# Reading mutations in a nanobody against POC1B

The starting design is a 124-residue nanobody (VHH) modelled against POC1 centriolar protein homolog B from Clupeocephala. The target sequence may cover just one domain.

Target: MASVLEDPTLERHFKGHKDAVTCADFNPNQKQLATGSVDKTLMIWNLAPKGRAFRFVGHQDAITGLQFSQSGGLVASSSKDRTVRLWTPSM

Starting nanobody: QVQLVESGGGLVQAGDSLRVSCAGSGFSSSAILVGWFRQAPGKEREFVASIVFTSIKVYADSVRGRFTISRDNAESMMYLQMNSLKPEDTAVYYCAAKEVSQGSPVRRDDMDYWGQGTQVTVSS

This is the structural model for those sequences.
């Protein structure tokens, strides 16, 4: 997974993180993007035009990895806080 | 009811490679933190590597670049490919797991289920 969340033909800015984005993953359904950041949060972005984004807070240090489950119904995240957390992205 | 069974240990020479496997069954959750730990004689058990889903991997500094953890969730198998083995890698290797549920963080070193262990011996 690339560490930079920029596209070669800019279609949409994903603004909301207060520090570097460290990881990203697409939902297998291709309708959502998850991003994790040094700012200790992850965000779920709905990719439809004018789609909303949701911020998930809980980790106590930088997000180091994230991945959607195979079904796309869950996201797991890891952090420098030495924990793993599980999130439901369908909100 | 959860069971973890390690296999693939053995005696090898320094510089060799070895792959150990862990078969897991009896889990009720689709999100499982799985990992390898090792214990050498007279030492405390230490973390080696862990994985969630297929790509969220963490390694101890002492094995980074030499060991690769991987998983096939469809078959409930987890693997540790150990390359460039050294005598200090000699230990009993344990597969361990913790079910991850929404709402609570899970520490990578706080495992609920443990296998019986498989011996890896690296001779010089």
């Amino acid at each position: 997974m690339a560490s930079v969340l920029e596209d070669p033909t800019l279609e949409r800015h994903f603004k909301g993180h207060k520090d570097a984005v460290t990881c990203a993953d697409f939902n297998p359904n291709q309708k959502q993007l998850a991003t994790g950041s040094v700012d200790k949060t992850l965000m779920i972005w709905n990719l439809a035009p004018k789609g909303r984004a949701f911020r998930f807070v809980g980790h106590q240090d930088a997000i180091t990895g994230l991945q959607f489950s195979q079904s796309g119904g869950l996201v797991a995240s890891s952090s420098k806080d030495r924990t793993v957390r599980l999130w439901t992205p369908s909100m | 009811q959860v069971q973890l069974v390690e296999s693939g240990g053995g005696l090898v020479q320094a510089g060799d490679s070895l792959r150990v496997s862990c078969a897991g069954s009896g889990f009720s959750s689709s999100a499982i933190l799985v990992g390898w730990f090792r214990q050498a004689p007279g030492k405390e058990r230490e973390f080696v590597a862990s994985i969630v889903f297929t790509s969220i991997k963490v390694y101890a500094d002492s094995v980074r670049g030499r060991f690769t953890i991987s998983r096939d969730n469809a078959e409930s198998m987890m693997y540790l490919q150990m390359n460039s083995l050294k005598p200090e890698d000699t230990a009993v290797y344990y597969c361990a797991a913790k079910e991850v549920s929404q709402g609570s963080p899970v520490r990578r070193d706080d495992m609920d289920y443990w296998g019986q262990g498989t011996q890896v011996t690296v001779s010089s």

Nothing here was measured experimentally: structures and binding effects are all computational predictions. Numbering is sequential along each chain rather than following an antibody scheme.

The nanobody sits across the target's strands. In CDR2, F53 and I56 pack around target Q67 and A76, V52 touches target V84, and T54 and S55 hydrogen-bond to Q67. In CDR3, V106 and R108 pair their backbones with target V84 and R82. CDR1's A31 rests on target L86.

Mutations are always in the binder. Each design is built on and compared with the parent sequence, meaning the best so far.

## Design 1

Any binding benefit from V52->D + S55->M?

Prediction: None. The pair is a major liability.

No reliable pose emerges. Aspartate puts a charge where V52 touched hydrophobic target V84, and methionine removes a hydroxyl that bonded to target Q67. Either could be responsible.

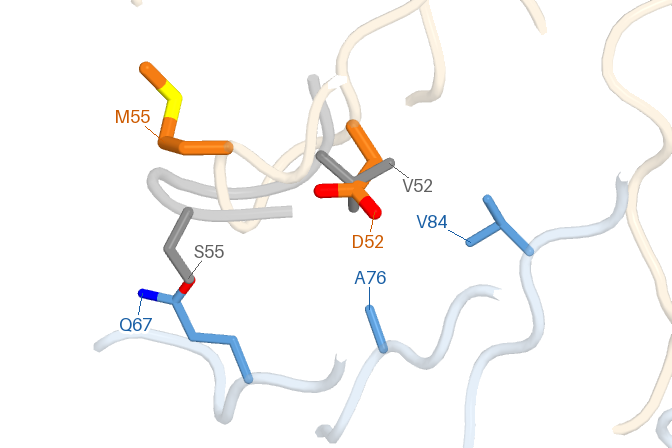
V52->D + S55->M near target Q67, A76 and V84, with old side chains gray, new ones orange and target residues blue. The close-ups each come from a single predicted structure, whose polar contacts are dashed; the description keeps to bonds found in a majority of the models.

## Design 2

Could you tell me whether L33->F + I56->M + P105->I + V106->E improves affinity?

Prediction: No, computed affinity drops sharply.

M56 reaches more target residues, but I105 shifts from target T83 and R85 to L86, and F33 finds no lasting contact. E106 and R108 lose their backbone bonds to target V84 and R82, which probably outweighs any added packing.

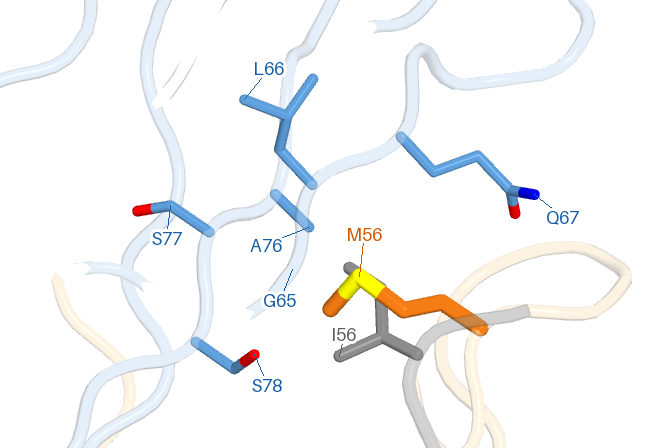
I56->M among target G65, L66, Q67, A76 and S77.

## Design 3

If we introduce F53->Y + S55->T, should we expect the binder to improve?

Prediction: Yes, improvement is expected. This becomes the parent sequence.

Y53 keeps phenylalanine's contacts with target Q67, F68, S69 and A76. T55 preserves serine's hydrogen bonding to Q67 and also packs against it, plausibly through its extra methyl group. Binder V100 now touches target V84.

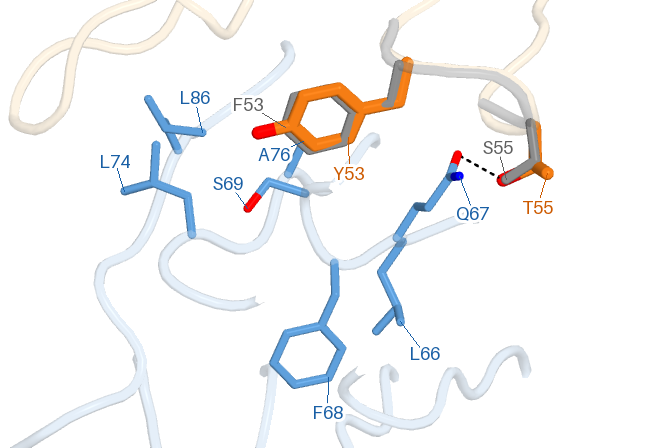
F53->Y + S55->T beside target Q67, F68, S69 and A76.

## Design 4

If you try Y53->W + T54->S + T55->S + V100->S, what binding outcome would you anticipate?

Prediction: A large decline.

W53 spreads onto target L74, V75 and L86. However, S54 loses its backbone bond to target Q67, S55 stops packing there, and S100 leaves target V84. The larger ring apparently cannot offset these losses.

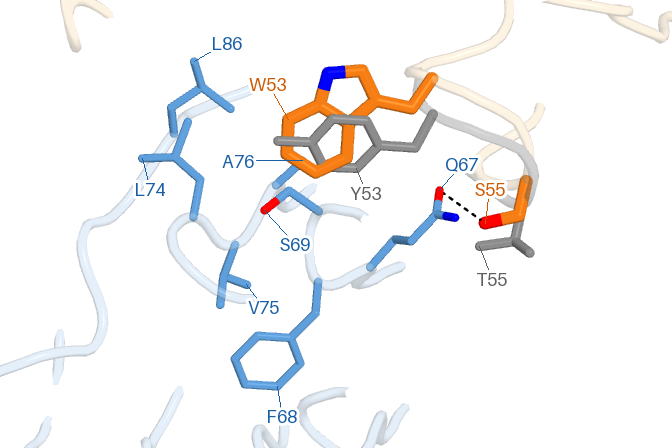
Y53->W + T55->S near target Q67, F68, L74 and L86.

## Design 5

Any binding benefit from T54->P + V100->A?

Prediction: None. They are a severe liability.

The complex cannot be modelled confidently. Proline lacks both the backbone NH and the hydroxyl that T54 can offer target Q67, while alanine has less reach toward target V84. Both changes may matter.

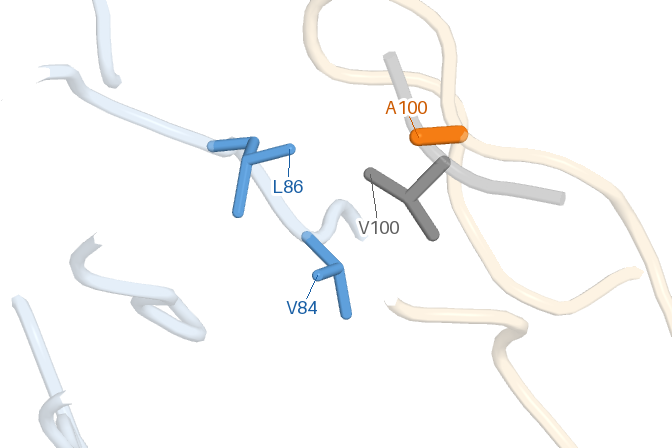
V100->A overlaid on the parent's pose, near target V84 and L86.

## Design 6

Would you tell me whether S30->T + Y53->L + I56->R + V100->H raises affinity?

Prediction: No, modelled affinity falls steeply.

No dependable pose remains to inspect. S30 only grazed target L74, so likelier causes are the lost ring at 53, a long charged residue replacing I56 against target A76, or polar histidine beside target V84.

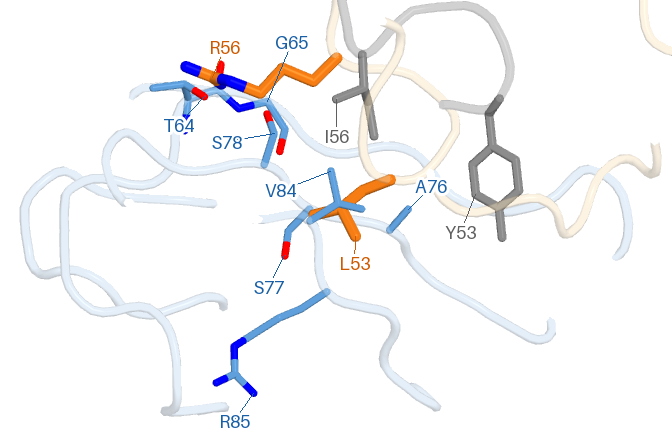
Y53->L + I56->R overlaid on the parent's pose, near target G65, A76, S78 and V84.

## Design 7

If we introduce T55->S + I56->H, should we expect improvement?

Prediction: No, expect a steep decline.

H56 hydrogen-bonds to target Q67 and S78 but gives up isoleucine's packing on L66 and A76. S55 no longer packs on Q67, and T54 loses its backbone bond there. The new polar contacts seem a poor trade.

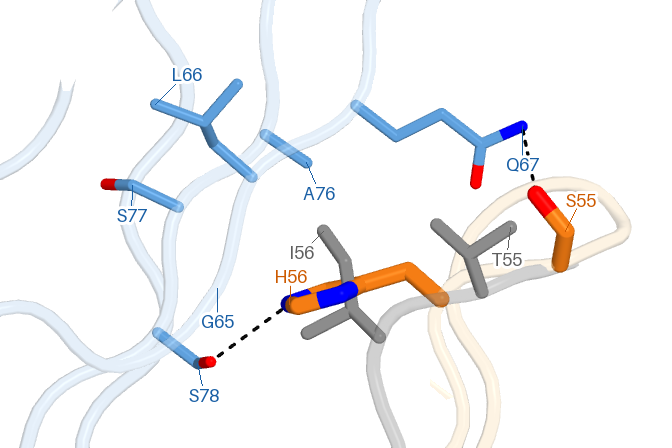
T55->S + I56->H beside target L66, Q67, A76 and S78.

## Design 8

What would you anticipate for binding with I56->N + P105->L?

Prediction: A large decline.

L105 retains proline's contacts with target T83 and R85, and G103 gains a backbone bond to target L86. N56, however, only skims the patch that isoleucine filled, and V100 leaves target V84. Lost hydrophobic packing is the likely cost.

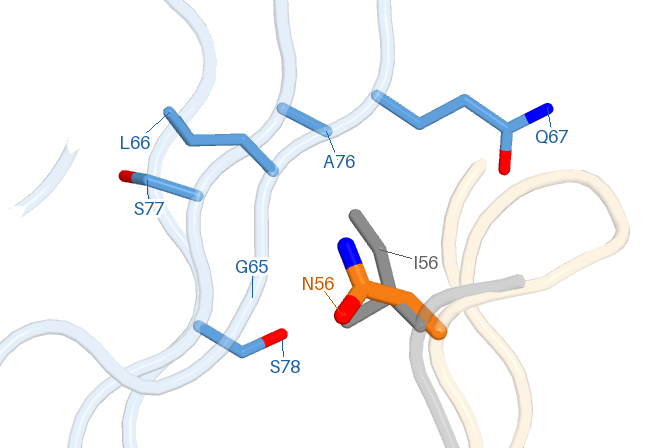
I56->N facing target G65, L66, Q67, A76 and S78.

## Design 9

Any binding benefit from I56->V + V100->M + G103->D + V106->T?

Prediction: Yes, a predicted benefit. All four enter the parent sequence.

V56 keeps isoleucine's contacts and adds target S77. M100 extends from target V84 to R85 and L86, while T106 preserves the backbone bond to V84. D103 has no persistent partner. Broader packing may explain the gain, though no mutation is tested alone.

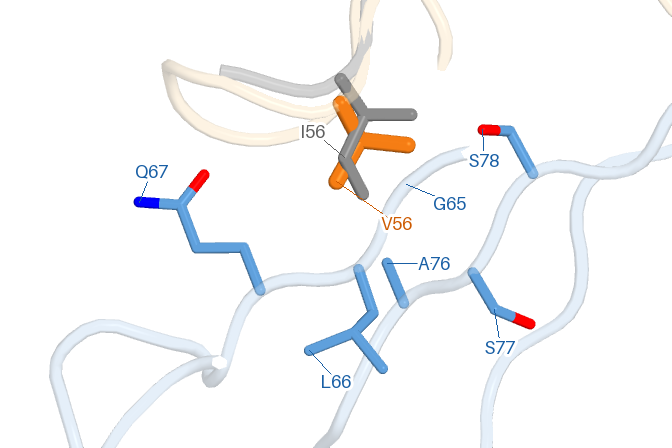
I56->V against target G65, L66, Q67, A76, S77 and S78.

## Design 10

Could you say whether V52->L + T55->S + K57->R + P105->L improves affinity?

Prediction: No, computed affinity drops.

L52 adds target V84, R57's backbone bonds to target S78, and L105 keeps proline's partners. D103 and S104 gain backbone bonds to target L86. Against that, S55 stops packing on target Q67, and A31 and Q102 stop packing on L86. These contacts do not clearly explain the decline.

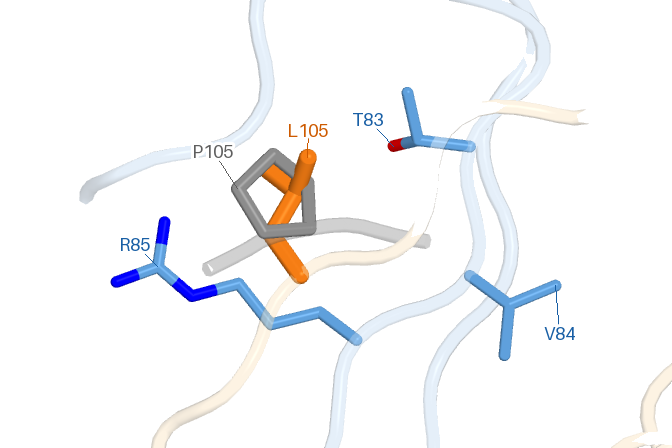
P105->L beside target T83, V84 and R85.

## Design 11

If we introduce V58->H + Q102->P, should the binder improve?

Prediction: Yes, improvement is expected. The parent sequence takes both mutations.

V58 only brushed target S78, whereas H58 packs on S78, R82 and T83 and hydrogen-bonds to the S79 backbone. P102 stays on target L86 but loses glutamine's contacts with L74 and T88. Binder L33, V52 and T106 close onto target V84. Histidine's reach and polarity plausibly help, although proline may contribute too.

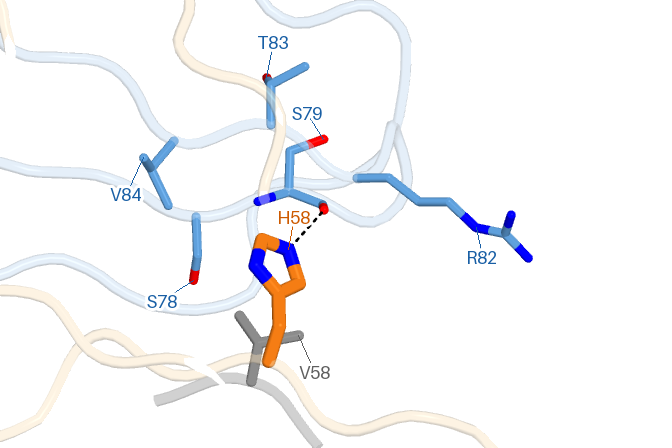
V58->H near target S78, S79, R82 and T83.

## Design 12

If you try L33->A + T55->I + P102->H + T106->L, what happens to binding?

Prediction: A large decline.

The model finds no trustworthy placement. Isoleucine lacks the hydroxyl T55 offered target Q67, alanine shrinks a contact with target V84, and the other mutations add bulk near target L86 and V84. Their effects cannot be separated.

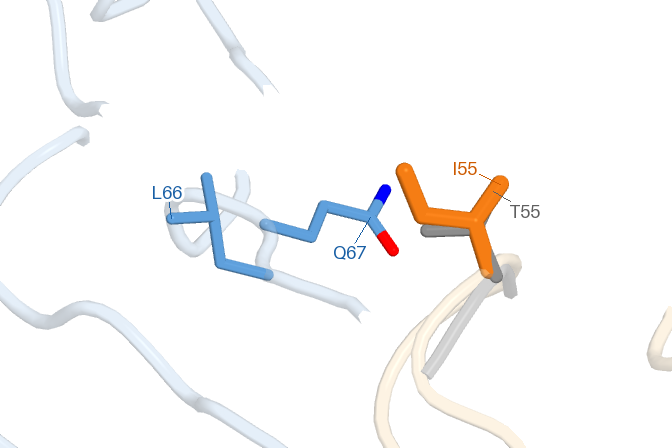
T55->I beside target L66 and Q67.

## Design 13

Any binding benefit from V52->T + V56->L?

Prediction: None. They are a serious liability.

Although both changes look conservative, the pose becomes uncertain. Threonine brings a hydroxyl against nonpolar target A76 and V84. Leucine branches farther from the backbone than valine or isoleucine, so shape may matter at 56 as well as hydrophobicity.

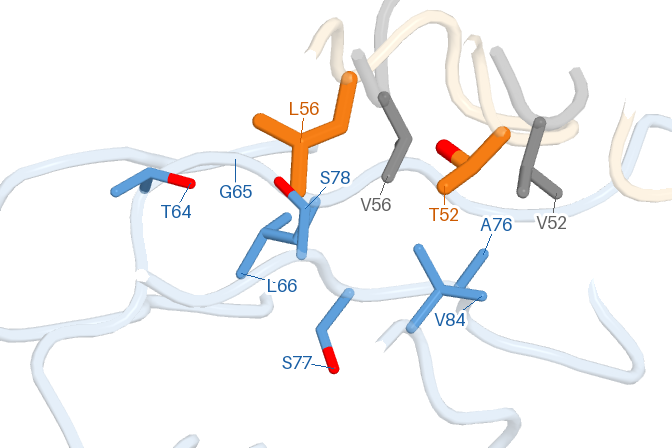
V52->T + V56->L overlaid on the parent's pose, near target L66, A76, S78 and V84.

## Design 14

Would you tell me whether Y53->F + P105->T improves affinity?

Prediction: No, modelled affinity is about steady. The parent sequence stays.

F53 keeps tyrosine's contacts and adds target L86, suggesting that the hydroxyl is dispensable. T105 retains proline's packing and hydrogen-bonds to target R85, while D103 bonds to target T88. Meanwhile, L33 and T106 stop packing on target V84, perhaps cancelling the gains.

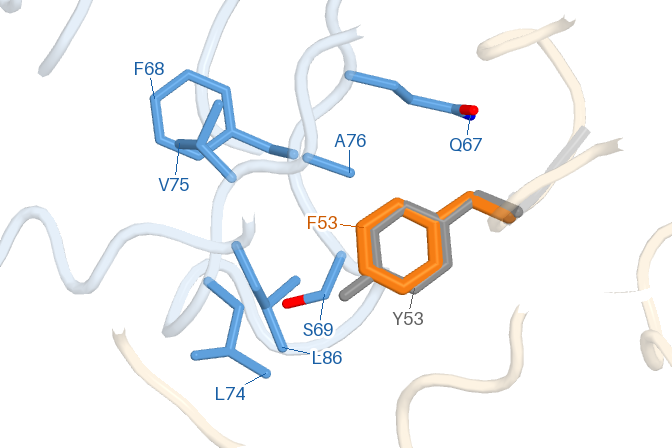
Y53->F beside target Q67, F68, S69, A76 and L86.

## Design 15

Should we expect improvement from L33->N + K57->P + P102->F + R108->Y?

Prediction: No, expect a large decline.

No convincing pose results. Tyrosine removes R108's like-charge pairing with target R82, but asparagine puts a polar group by target V84, proline constrains the CDR2 backbone, and phenylalanine may crowd target L86. The cause remains unresolved.

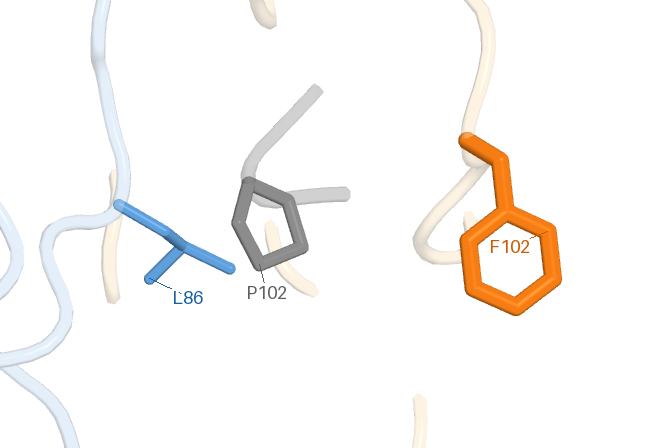
P102->F overlaid on the parent's pose, beside target L86.

## Design 16

What binding outcome would you anticipate from L33->E + T54->I + S101->K + T106->S?

Prediction: A large decline.

E33 and S106 both lose packing on target V84, though S106 keeps its backbone bond. I54 cannot make threonine's side-chain bond to target Q67, and R108 loses its backbone bond to target R82. K101, like serine, hardly meets target L86. Several anchors appear to weaken together.

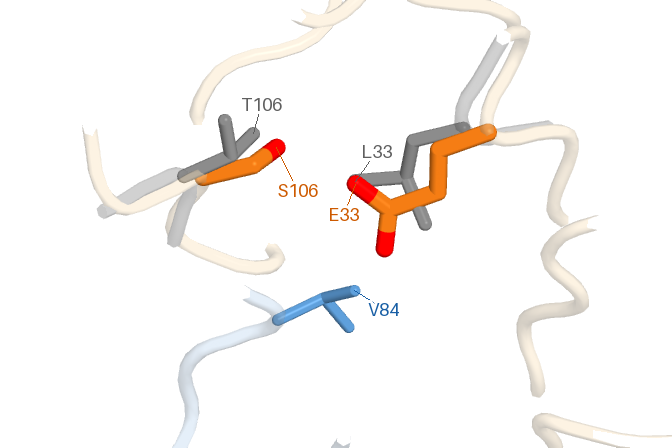
L33->E + T106->S around target V84.

## Design 17

Any binding benefit from T55->K + R107->L?

Prediction: None. The pair is a liability.

K55 forms a salt bridge with target D25 but loses threonine's side-chain bond to Q67. L107 packs on target R82, which arginine only brushed. Elsewhere, V56 leaves target A76 and S77, and H58 leaves S78. The salt bridge apparently does not repay a looser CDR2.

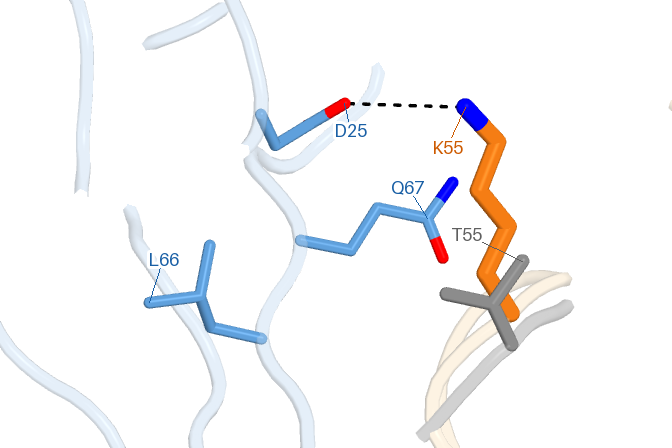
T55->K near target D25, L66 and Q67.

## What this target wants

Design 11 is the best overall, with a confidently modelled interface and far better predicted binding than the start. It carries F53->Y + S55->T + I56->V + V58->H + V100->M + Q102->P + G103->D + V106->T.

Final nanobody: QVQLVESGGGLVQAGDSLRVSCAGSGFSSSAILVGWFRQAPGKEREFVASIVYTTVKHYADSVRGRFTISRDNAESMMYLQMNSLKPEDTAVYYCAAKEMSPDSPTRRDDMDYWGQGTQVTVSS

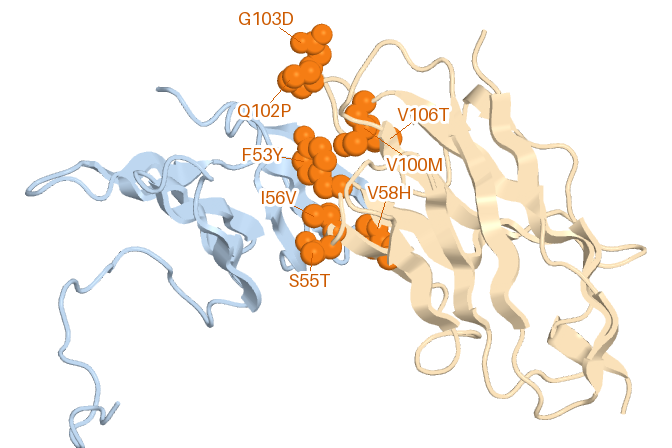
The final complex, with the target pale blue, the binder pale orange and side chains that differ from the start as orange spheres.

Because mutations come in groups, preferences at single positions are inferences. In CDR2, the predictions favor tyrosine or phenylalanine at 53 and threonines at 54 and 55 to hydrogen-bond with target Q67. They favor valine at 52, a beta-branched hydrophobic residue at 56 against target A76, and histidine at 58 reaching target S78, S79, R82 and T83.

Around target V84 and L86, they favor nonpolar packing from binder A31, L33, M100 and P102. Proline or threonine at 105 suits target T83 and R85, while T106 and R108 maintain backbone pairing with target V84 and R82.

The predictions argue against polar or charged replacements at 33, 52 and 56, against losing the hydroxyls at 54 and 55, and against trading CDR2 packing or CDR3 backbone pairing for new contacts elsewhere.